Side-chain substitutions in a minibinder against a bacterial polymer-forming cytoskeletal protein

The site posed the chemical problem of an exposed β-strand edge: its backbone amides and carbonyls needed hydrogen-bond partners, while the mixed hydrophobic and polar side chains beside them needed compatible neighbours. The target was a bacterial polymer-forming cytoskeletal protein, possibly a single domain of it, and the binder had 75 residues. Nothing was assayed, and all structures and effects on binding were model predictions.

Target sequence: MSNQNTATSKGLGFLGEDLFVEGTIHAEKKMVVGGTVNGSVSGDQEIVVTETGNINGKLEGSTVLVAGKVAGDLLAHKRLEVIASATITGEVQVPSGQLLIHEGAQLEAQCGTLFKELPQKQATS

Starting binder sequence: SKYENVYAILIFLDKDGKVIKIETIKREPGKIVTVFPPEKGTTLVVEVEDKDKKYEVVWFNKRIDKNGKITVSFN

Structure prediction before any mutation:
Amino acid sequence: MSNQNTATSKGLGFLGEDLFVEGTIHAEKKMVVGGTVNGSVSGDQEIVVTETGNINGKLEGSTVLVAGKVAGDLLAHKRLEVIASATITGEVQVPSGQLLIHEGAQLEAQCGTLFKELPQKQATS
Amino acid sequence: SKYENVYAILIFLDKDGKVIKIETIKREPGKIVTVFPPEKGTTLVVEVEDKDKKYEVVWFNKRIDKNGKITVSFN
Repeated sequence: MSNQNTATSKGLGFLGEDLFVEGTIHAEKKMVVGGTVNGSVSGDQEIVVTETGNINGKLEGSTVLVAGKVAGDLLAHKRLEVIASATITGEVQVPSGQLLIHEGAQLEAQCGTLFKELPQKQATS
Repeated sequence: SKYENVYAILIFLDKDGKVIKIETIKREPGKIVTVFPPEKGTTLVVEVEDKDKKYEVVWFNKRIDKNGKITVSFN
């Protein structure tokens, strides 16, 4: 009911396909999303959205692999791989050369490029 | 210098990860470029090149439909 539903996993995170979460999930290690999340998913390492996974809102990870559905904002700090079964709509931010899209995937998004050196200790920008 | 020499580079890989096609698209705001994968089972790698070596975020729109049609445009 409230956006105060926040969970943090210190080990491997897993959301099974019949589970529905409204709120925010954070994983310090790998997170596998096979269920539905309305809200935010973030992880410090790999996030995998399986074919049954459905994220509506914000997805932020280091290496992100999508085989299911993501609608909203997707930020991958290192790499985004979009599998043929995937559908992504909204906005995607990923470093240059690190957006990999398998044939069959559906993507309708504004794509932005992240450069690792931004933001850095720069006084004049 | 901002966005004057920005390119989208579409690199198509086969199932073994070998490069089989490279499509280079110079940023021309408002212009739409259509590209098709060269064969079934390809992986598309998207690079953005800024000849001025800028570190700003560069936005471009990309659409891939069920028919394999890839549409690229820049803001």

In the starting model, binder strand 4 paired with the target segment from S96 to E103, while strand 5 and the preceding loop followed the segment from Q106 to T113. Each round made substitutions in the running best, initially this starting design.

Round 1. E39N/E56K changed two binder loop glutamates, of which E39 had grazed target E103 and E56 had grazed T113, F115 and L118. With E39N/E56K, the binder was predicted to hold the target less firmly. The variant could not be placed reliably on the target. Two negative charges were removed and a positive one added, but such light contacts did not explain the loss.

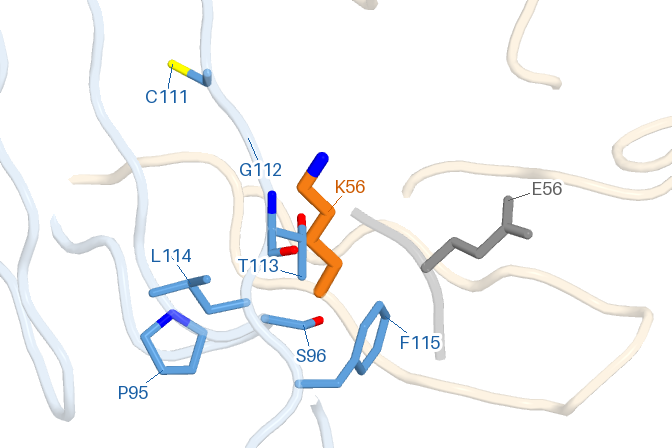
E56K overlaid on the earlier pose near target T113, L114 and F115, with the old side chain gray, the new one orange and target residues blue. Dashes in these pictures mark polar contacts in a single prediction; the discussion ignores those that don't recur across predictions.

Round 2. L44F/E47R altered strand 4, where L44 had shared a backbone hydrogen bond with target I101 and rested against it, and E47 had lain against G97. The binder with L44F/E47R was a weaker predicted hit than the running best. No dependable pose emerged. A rigid phenyl ring may have crowded I101, although the charge reversal could equally have been responsible.

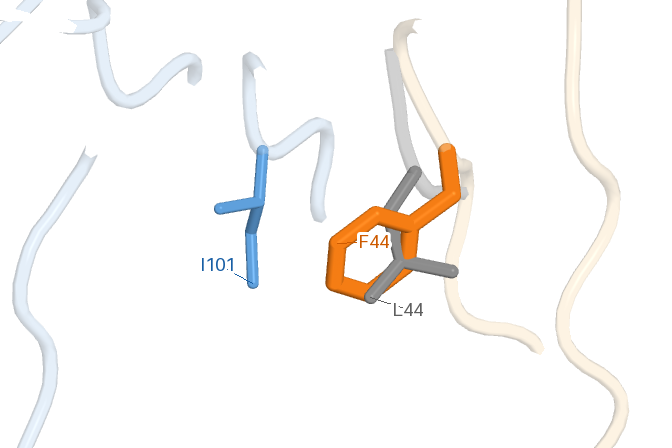
L44F beside target I101.

Round 3. E47L/I64K replaced the glutamate beside target G97 and a strand 5 isoleucine that had touched I101 and bonded to the L107 backbone. In the model, E47L/I64K likely disfavored complex formation. The binding geometry was uncertain. Lysine plausibly suited the hydrophobic surface of I101 poorly, since burying a charge is costly, but its effect was not isolated.

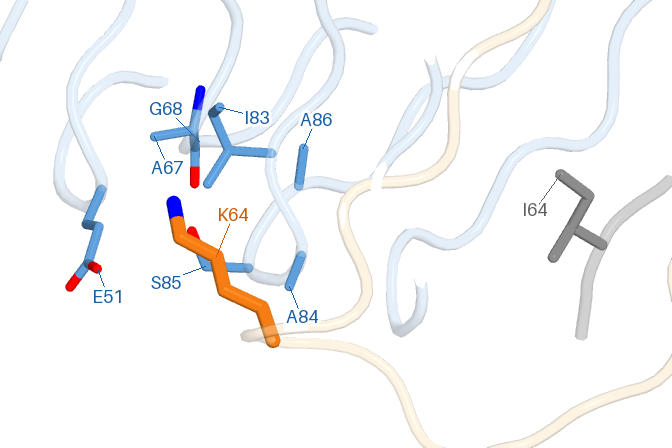
I64K overlaid on the earlier pose near target I83, A84, S85 and A86.

Round 4. V58S/W59N changed adjacent loop residues. V58 had bonded to the backbone of target T113, and W59 had spread across E91, Q93, Q110, C111 and G112. Should V58S/W59N be adopted, the target was expected to be held more weakly. The model settled on no trustworthy arrangement, possibly because a small amide could not cover the surface that the indole ring had.

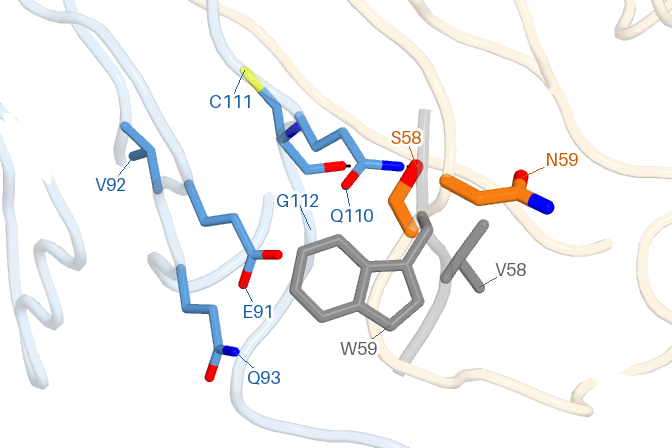
W59N and V58S near target E91, Q93, Q110, C111 and G112.

Round 5. K40E/N61Q involved a loop lysine that had brushed target E103 and a strand 5 asparagine that had brushed A109 and Q110. For K40E/N61Q, the computed binding verdict was unfavorable. The complex was not convincingly defined. Glutamate at position 40 might have been repelled by E103, though the original contact was too faint to support a firm explanation.

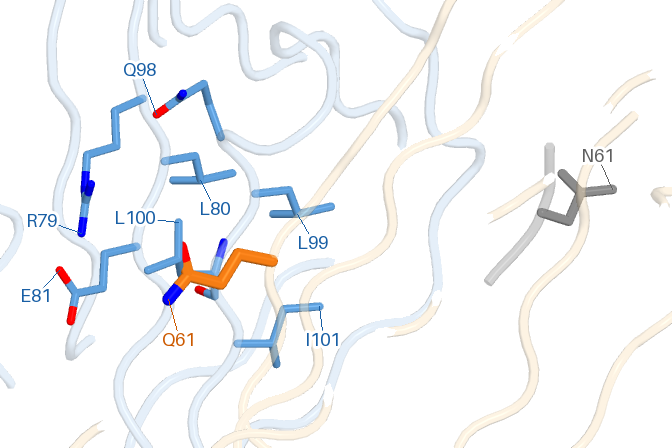
N61Q overlaid on the earlier pose near target Q98, L99, L100 and I101.

Round 6. K54I/K62D replaced two lysines. Loop residue K54 had no stable partner, whereas K62 in strand 5 had leaned on target L107 and bonded to the A109 backbone. If tested, K54I/K62D was predicted to come out behind the running best. Its position on the target was unresolved. Aspartate favors strands poorly and lacks the hydrocarbon stem that lysine could lay against L107, which may have mattered.

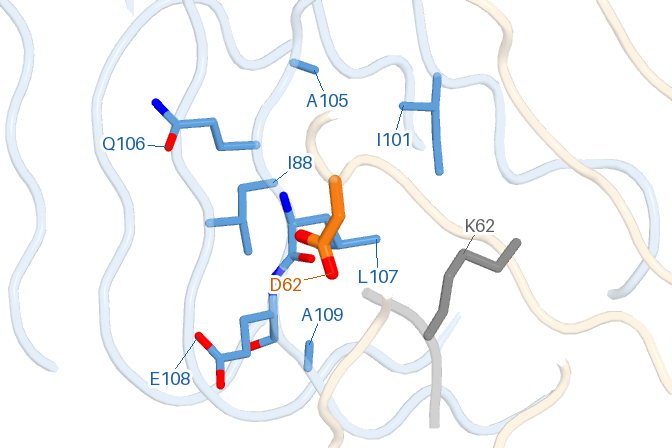
K62D overlaid on the earlier pose near target L107, E108 and A109.

Round 7. K54Y/D65E paired another change at the non-contacting K54 with a longer acid in strand 5, where D65 had only skimmed target A105. With K54Y/D65E, the modelled binder held the target less firmly. No reliable pose was obtained, and the contacts offered no reason. Sensitivity to such peripheral changes suggested that the starting complex was only marginally favored.

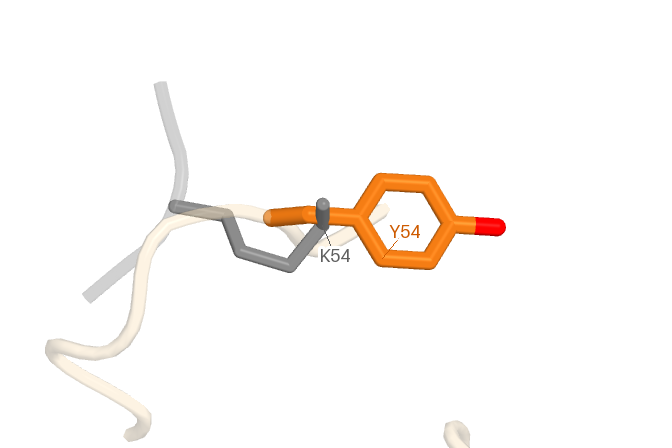
K54Y overlaid on the earlier pose, with no target residue close enough to be drawn.

Round 8. W59Y/F60M exchanged the tryptophan covering target E91, Q93 and Q110 to G112, together with the strand 5 phenylalanine that had met C111 through side chain and backbone. The binder with W59Y/F60M was computed to be a weaker hit than the running best. Its docking was uncertain. A smaller ring and a flexible thioether may have offered less fitted surface than the original aromatic pair.

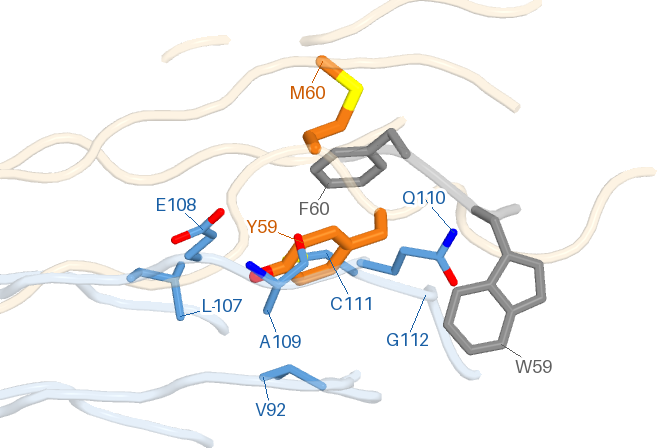
W59Y and F60M overlaid on the earlier pose near target Q110, C111 and G112.

Round 9. V45Q/V58G removed two valines: V45 in strand 4 had sat against target G97 and L100, and V58 had bonded to the T113 backbone. According to the prediction, V45Q/V58G likely disfavored complex formation. No well-defined complex resulted. Glutamine may have been too polar for L100, or glycine may have loosened the loop.

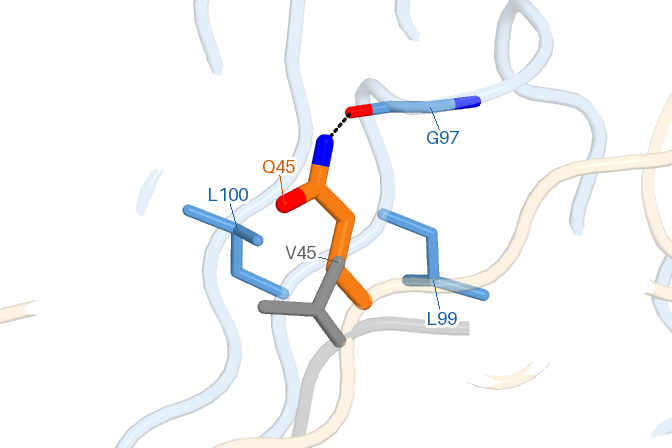
V45Q near target G97, L99 and L100.

Round 10. K54L/R63Y changed the loop lysine with no lasting target contact and a strand 5 arginine that had lightly touched target L107. Should K54L/R63Y be adopted, the target was predicted to be held more weakly. The binder could not be positioned with confidence. Two positive charges were lost near acidic target residues, but the starting contacts did not establish a cause.

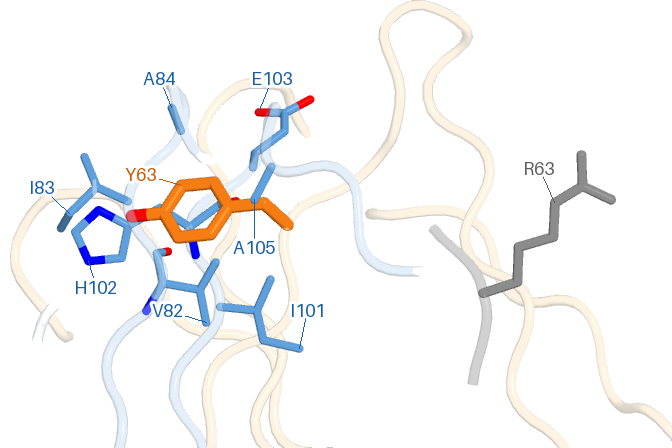
R63Y overlaid on the earlier pose near target I101, H102, E103 and A105.

Round 11. E47S/V58M shortened the side chain beside target G97 and lengthened the one whose backbone had bonded to T113. The modelled binding verdict on E47S/V58M was unfavorable. The pose was indeterminate. Like serine and glycine before it, methionine restrains the backbone less than valine does, a possible common cause, although none was tried alone.

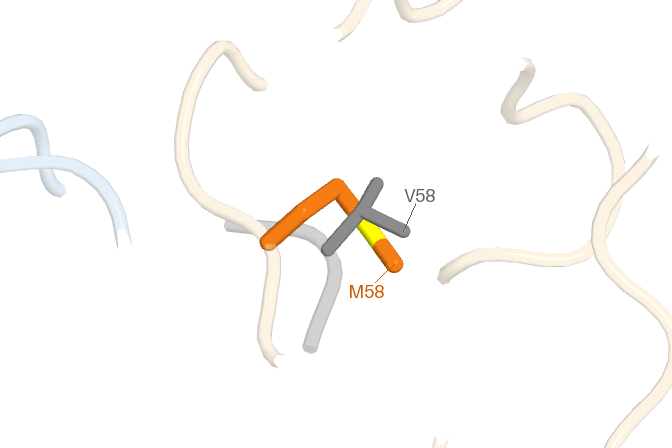
V58M, with no target residue close enough to be drawn.

Round 12. G41T/V57I enlarged two loop residues. The G41 backbone had hydrogen-bonded to target E103, and V57 had rested against G112. If tested, G41T/V57I was expected to fall behind the running best. No credible placement was found. Threonine may have resisted a loop conformation open to glycine, while the contacts gave no clear objection to isoleucine.

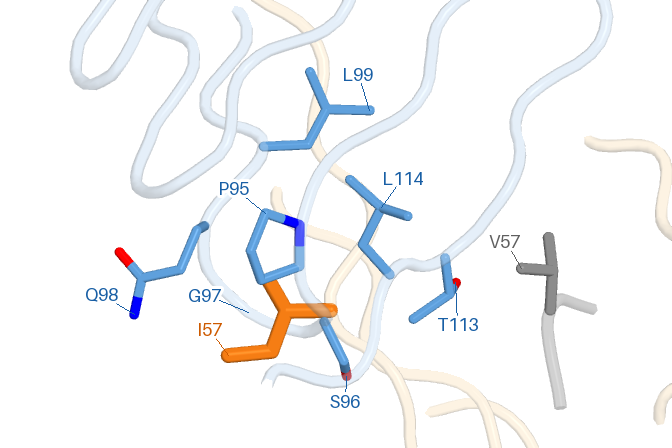
V57I overlaid on the earlier pose near target S96, G97, T113 and L114.

Round 13. K62D/I64L changed the strand 5 residues that had lain against target L107 and I101 and bonded to the backbone at A109 and L107, respectively. With K62D/I64L, the binder's predicted hold on the target was less firm. The arrangement of the chains remained uncertain. Aspartate had now accompanied two losses, consistent with a poor match to L107, though leucine's different branching may have contributed.

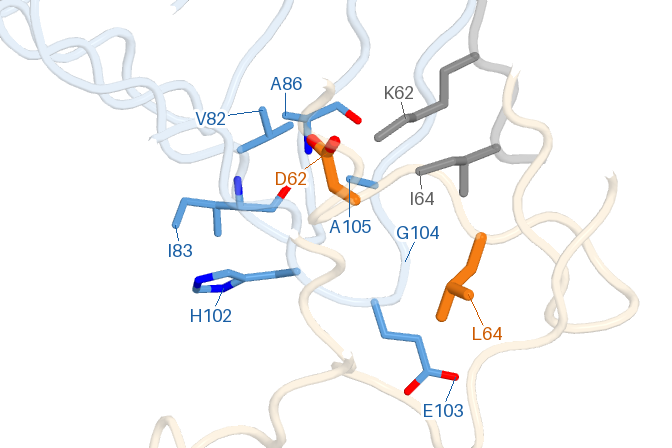
K62D and I64L overlaid on the earlier pose near target H102, E103, G104 and A105.

Round 14. G41E/E47K replaced the glycine bonded to target E103 and reversed the charge beside G97. The binder with G41E/E47K was a weaker computed hit than the running best. It had no dependable binding mode. The new glutamate may have repelled E103, or the loop may have needed glycine's flexibility. All four replacements of E47 had accompanied losses, but always alongside another substitution.

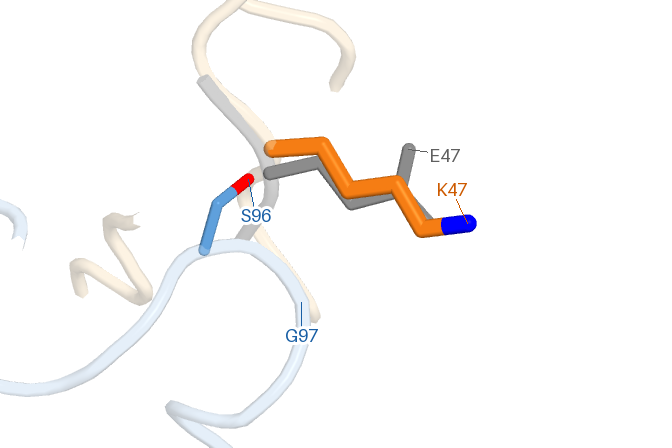
E47K near target S96 and G97.

Round 15. P37F/V57R changed a loop proline with no persistent target contact and the loop valine beside target G112. In the model, P37F/V57R likely favored complex formation by a large margin, and the variant became the running best. F37 lay against target I101, H102 and E103. R57 hydrogen-bonded to Q93 and contacted Q93, G112 and L114. Binder E56 gained a backbone bond to F115, while G41 lost its bond to E103. The ring probably covered unused surface, and arginine could reach a polar partner unavailable to valine or isoleucine, but their contributions were not separated.

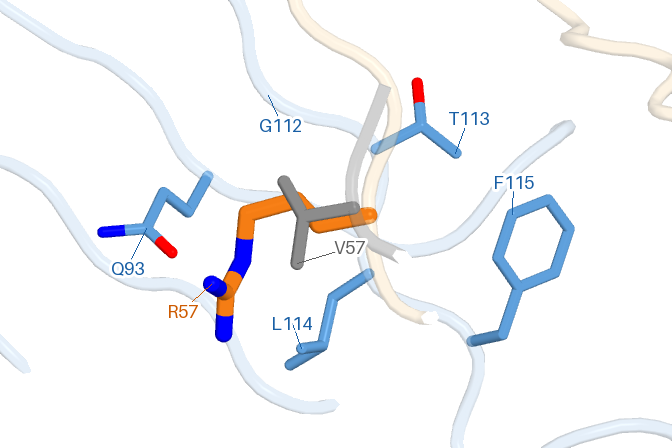
V57R among target Q93, G112, T113, L114 and F115.

Round 16. V58P/K62L was made in that new background, where V58 had bonded to the target T113 backbone and touched F115, and K62 had contacted L107 and bonded to A109. Should V58P/K62L be adopted, the target was predicted to be held more tightly, and both substitutions were carried forward. L62 kept the lysine's interactions and added contact with C111. P58, lacking an amide hydrogen, lost the T113 bond and only grazed C111 to T113. The binder also lost the bond from E56 to F115 and the contacts of R57 with G112 and R63 with E108. Leucine's fit to a nonpolar patch, proline's stiffening of the loop, or both may have outweighed these losses.

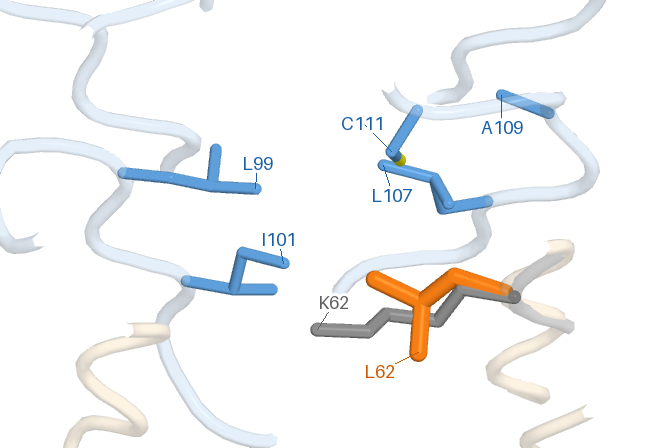
K62L among target L99, I101, L107, A109 and C111.

Round 17. T34V/T71I replaced threonines in strands 3 and 6, neither of which had steadily touched the target. For T34V/T71I, the predicted binding verdict was neutral, and the running best was kept. The new residues also stayed clear of the target, and binder F60 lost its packing against C111. Added hydrophobicity away from the interface apparently offered little.

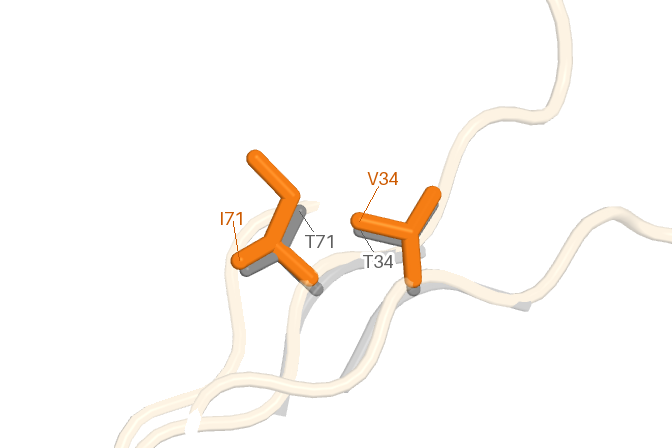
T34V and T71I, with no target residue close enough to be drawn.

Round 18. V19I/E39A changed two loop residues: V19 had no regular partner, and E39 had just reached target E103. If tested, V19I/E39A was expected to come out about level with the running best, so it was not carried forward. I19 stayed off the interface and A39 still grazed E103. Binder F37 and R63 gained contacts with I101 and E108, while V48 and R57 lost those with T113 and L114. The glutamate seemed dispensable in this background.

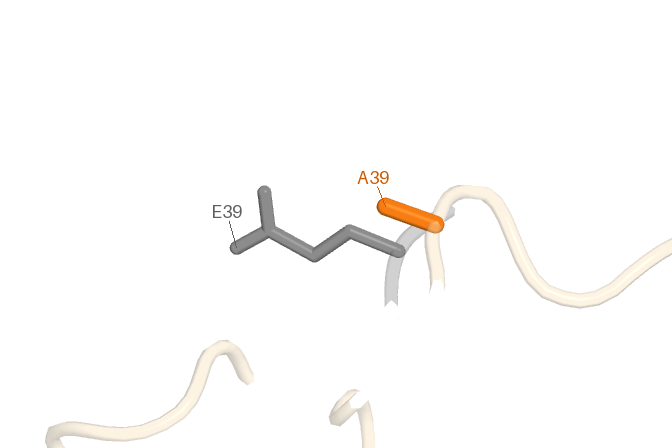
E39A, with no target residue close enough to be drawn.

Round 19. I11R/V45I changed a non-contacting strand 1 isoleucine and the valine against target G97 and L100. With I11R/V45I, the binder was predicted to hold the target about as firmly, and the running best stood. R11 made no lasting contact, and I45 kept valine's partners. Binder R63 gained contact with E108, and R57 lost contact with L114. Unlike glutamine in round 9, isoleucine retained a branched hydrophobic side chain, which probably preserved the fit.

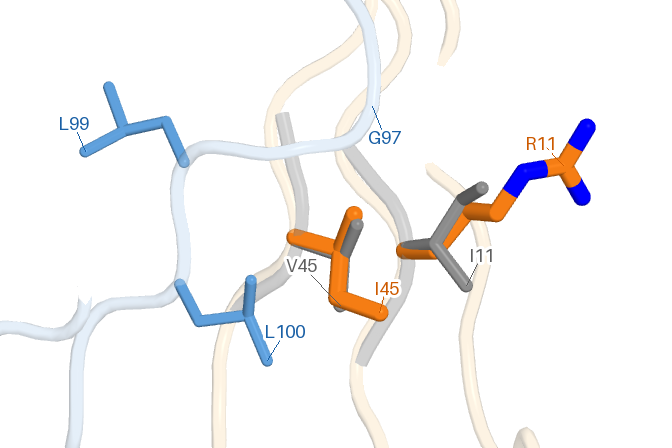
V45I and I11R, with target G97, L99 and L100 drawn.

The best design overall was that of round 16, carrying P37F/V57R/V58P/K62L. Its predicted binding was far better than that of the start, and its interface was modelled with confidence.

Final binder sequence: SKYENVYAILIFLDKDGKVIKIETIKREPGKIVTVFFPEKGTTLVVEVEDKDKKYERPWFNLRIDKNGKITVSFN

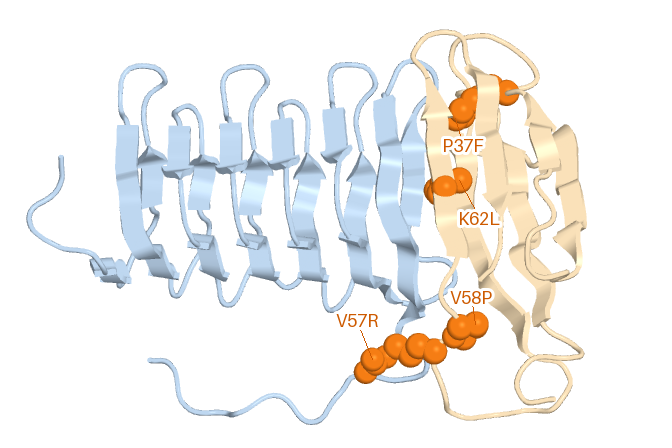
The final complex, with the target pale blue, the binder pale orange and the side chains that differ from the start as orange spheres.

The predictions favored a binder that paired with both target segments. Binder T42, L44, V46 and V48 hydrogen-bonded along target S96 to E103, and F60, L62 and I64 bonded to C111, A109 and L107. Aliphatic side chains suited the accompanying hydrophobic surface: L44, V46, L62 and I64 covered target L99, I101, L107 and C111, and either valine or isoleucine at position 45 met L100.

Around this core, the favored design placed aromatic rings at position 37, against target H102 and E103, and at position 59, across E91, Q93 and Q110 to G112. It retained F60, followed by a salt bridge from R63 to target E108, and had proline at 58. Arginine at 57 lay against T113 and L114 in the final model, without its earlier bond to Q93.

The predictions argued against charged side chains at 62 and 64, a polar one at 45, smaller replacements for W59, and changes to G41 or E47. These cautions were tentative, because every substitution was tried in a pair and every loss arose in the apparently fragile starting design. Substitutions away from the interface brought no predicted gain.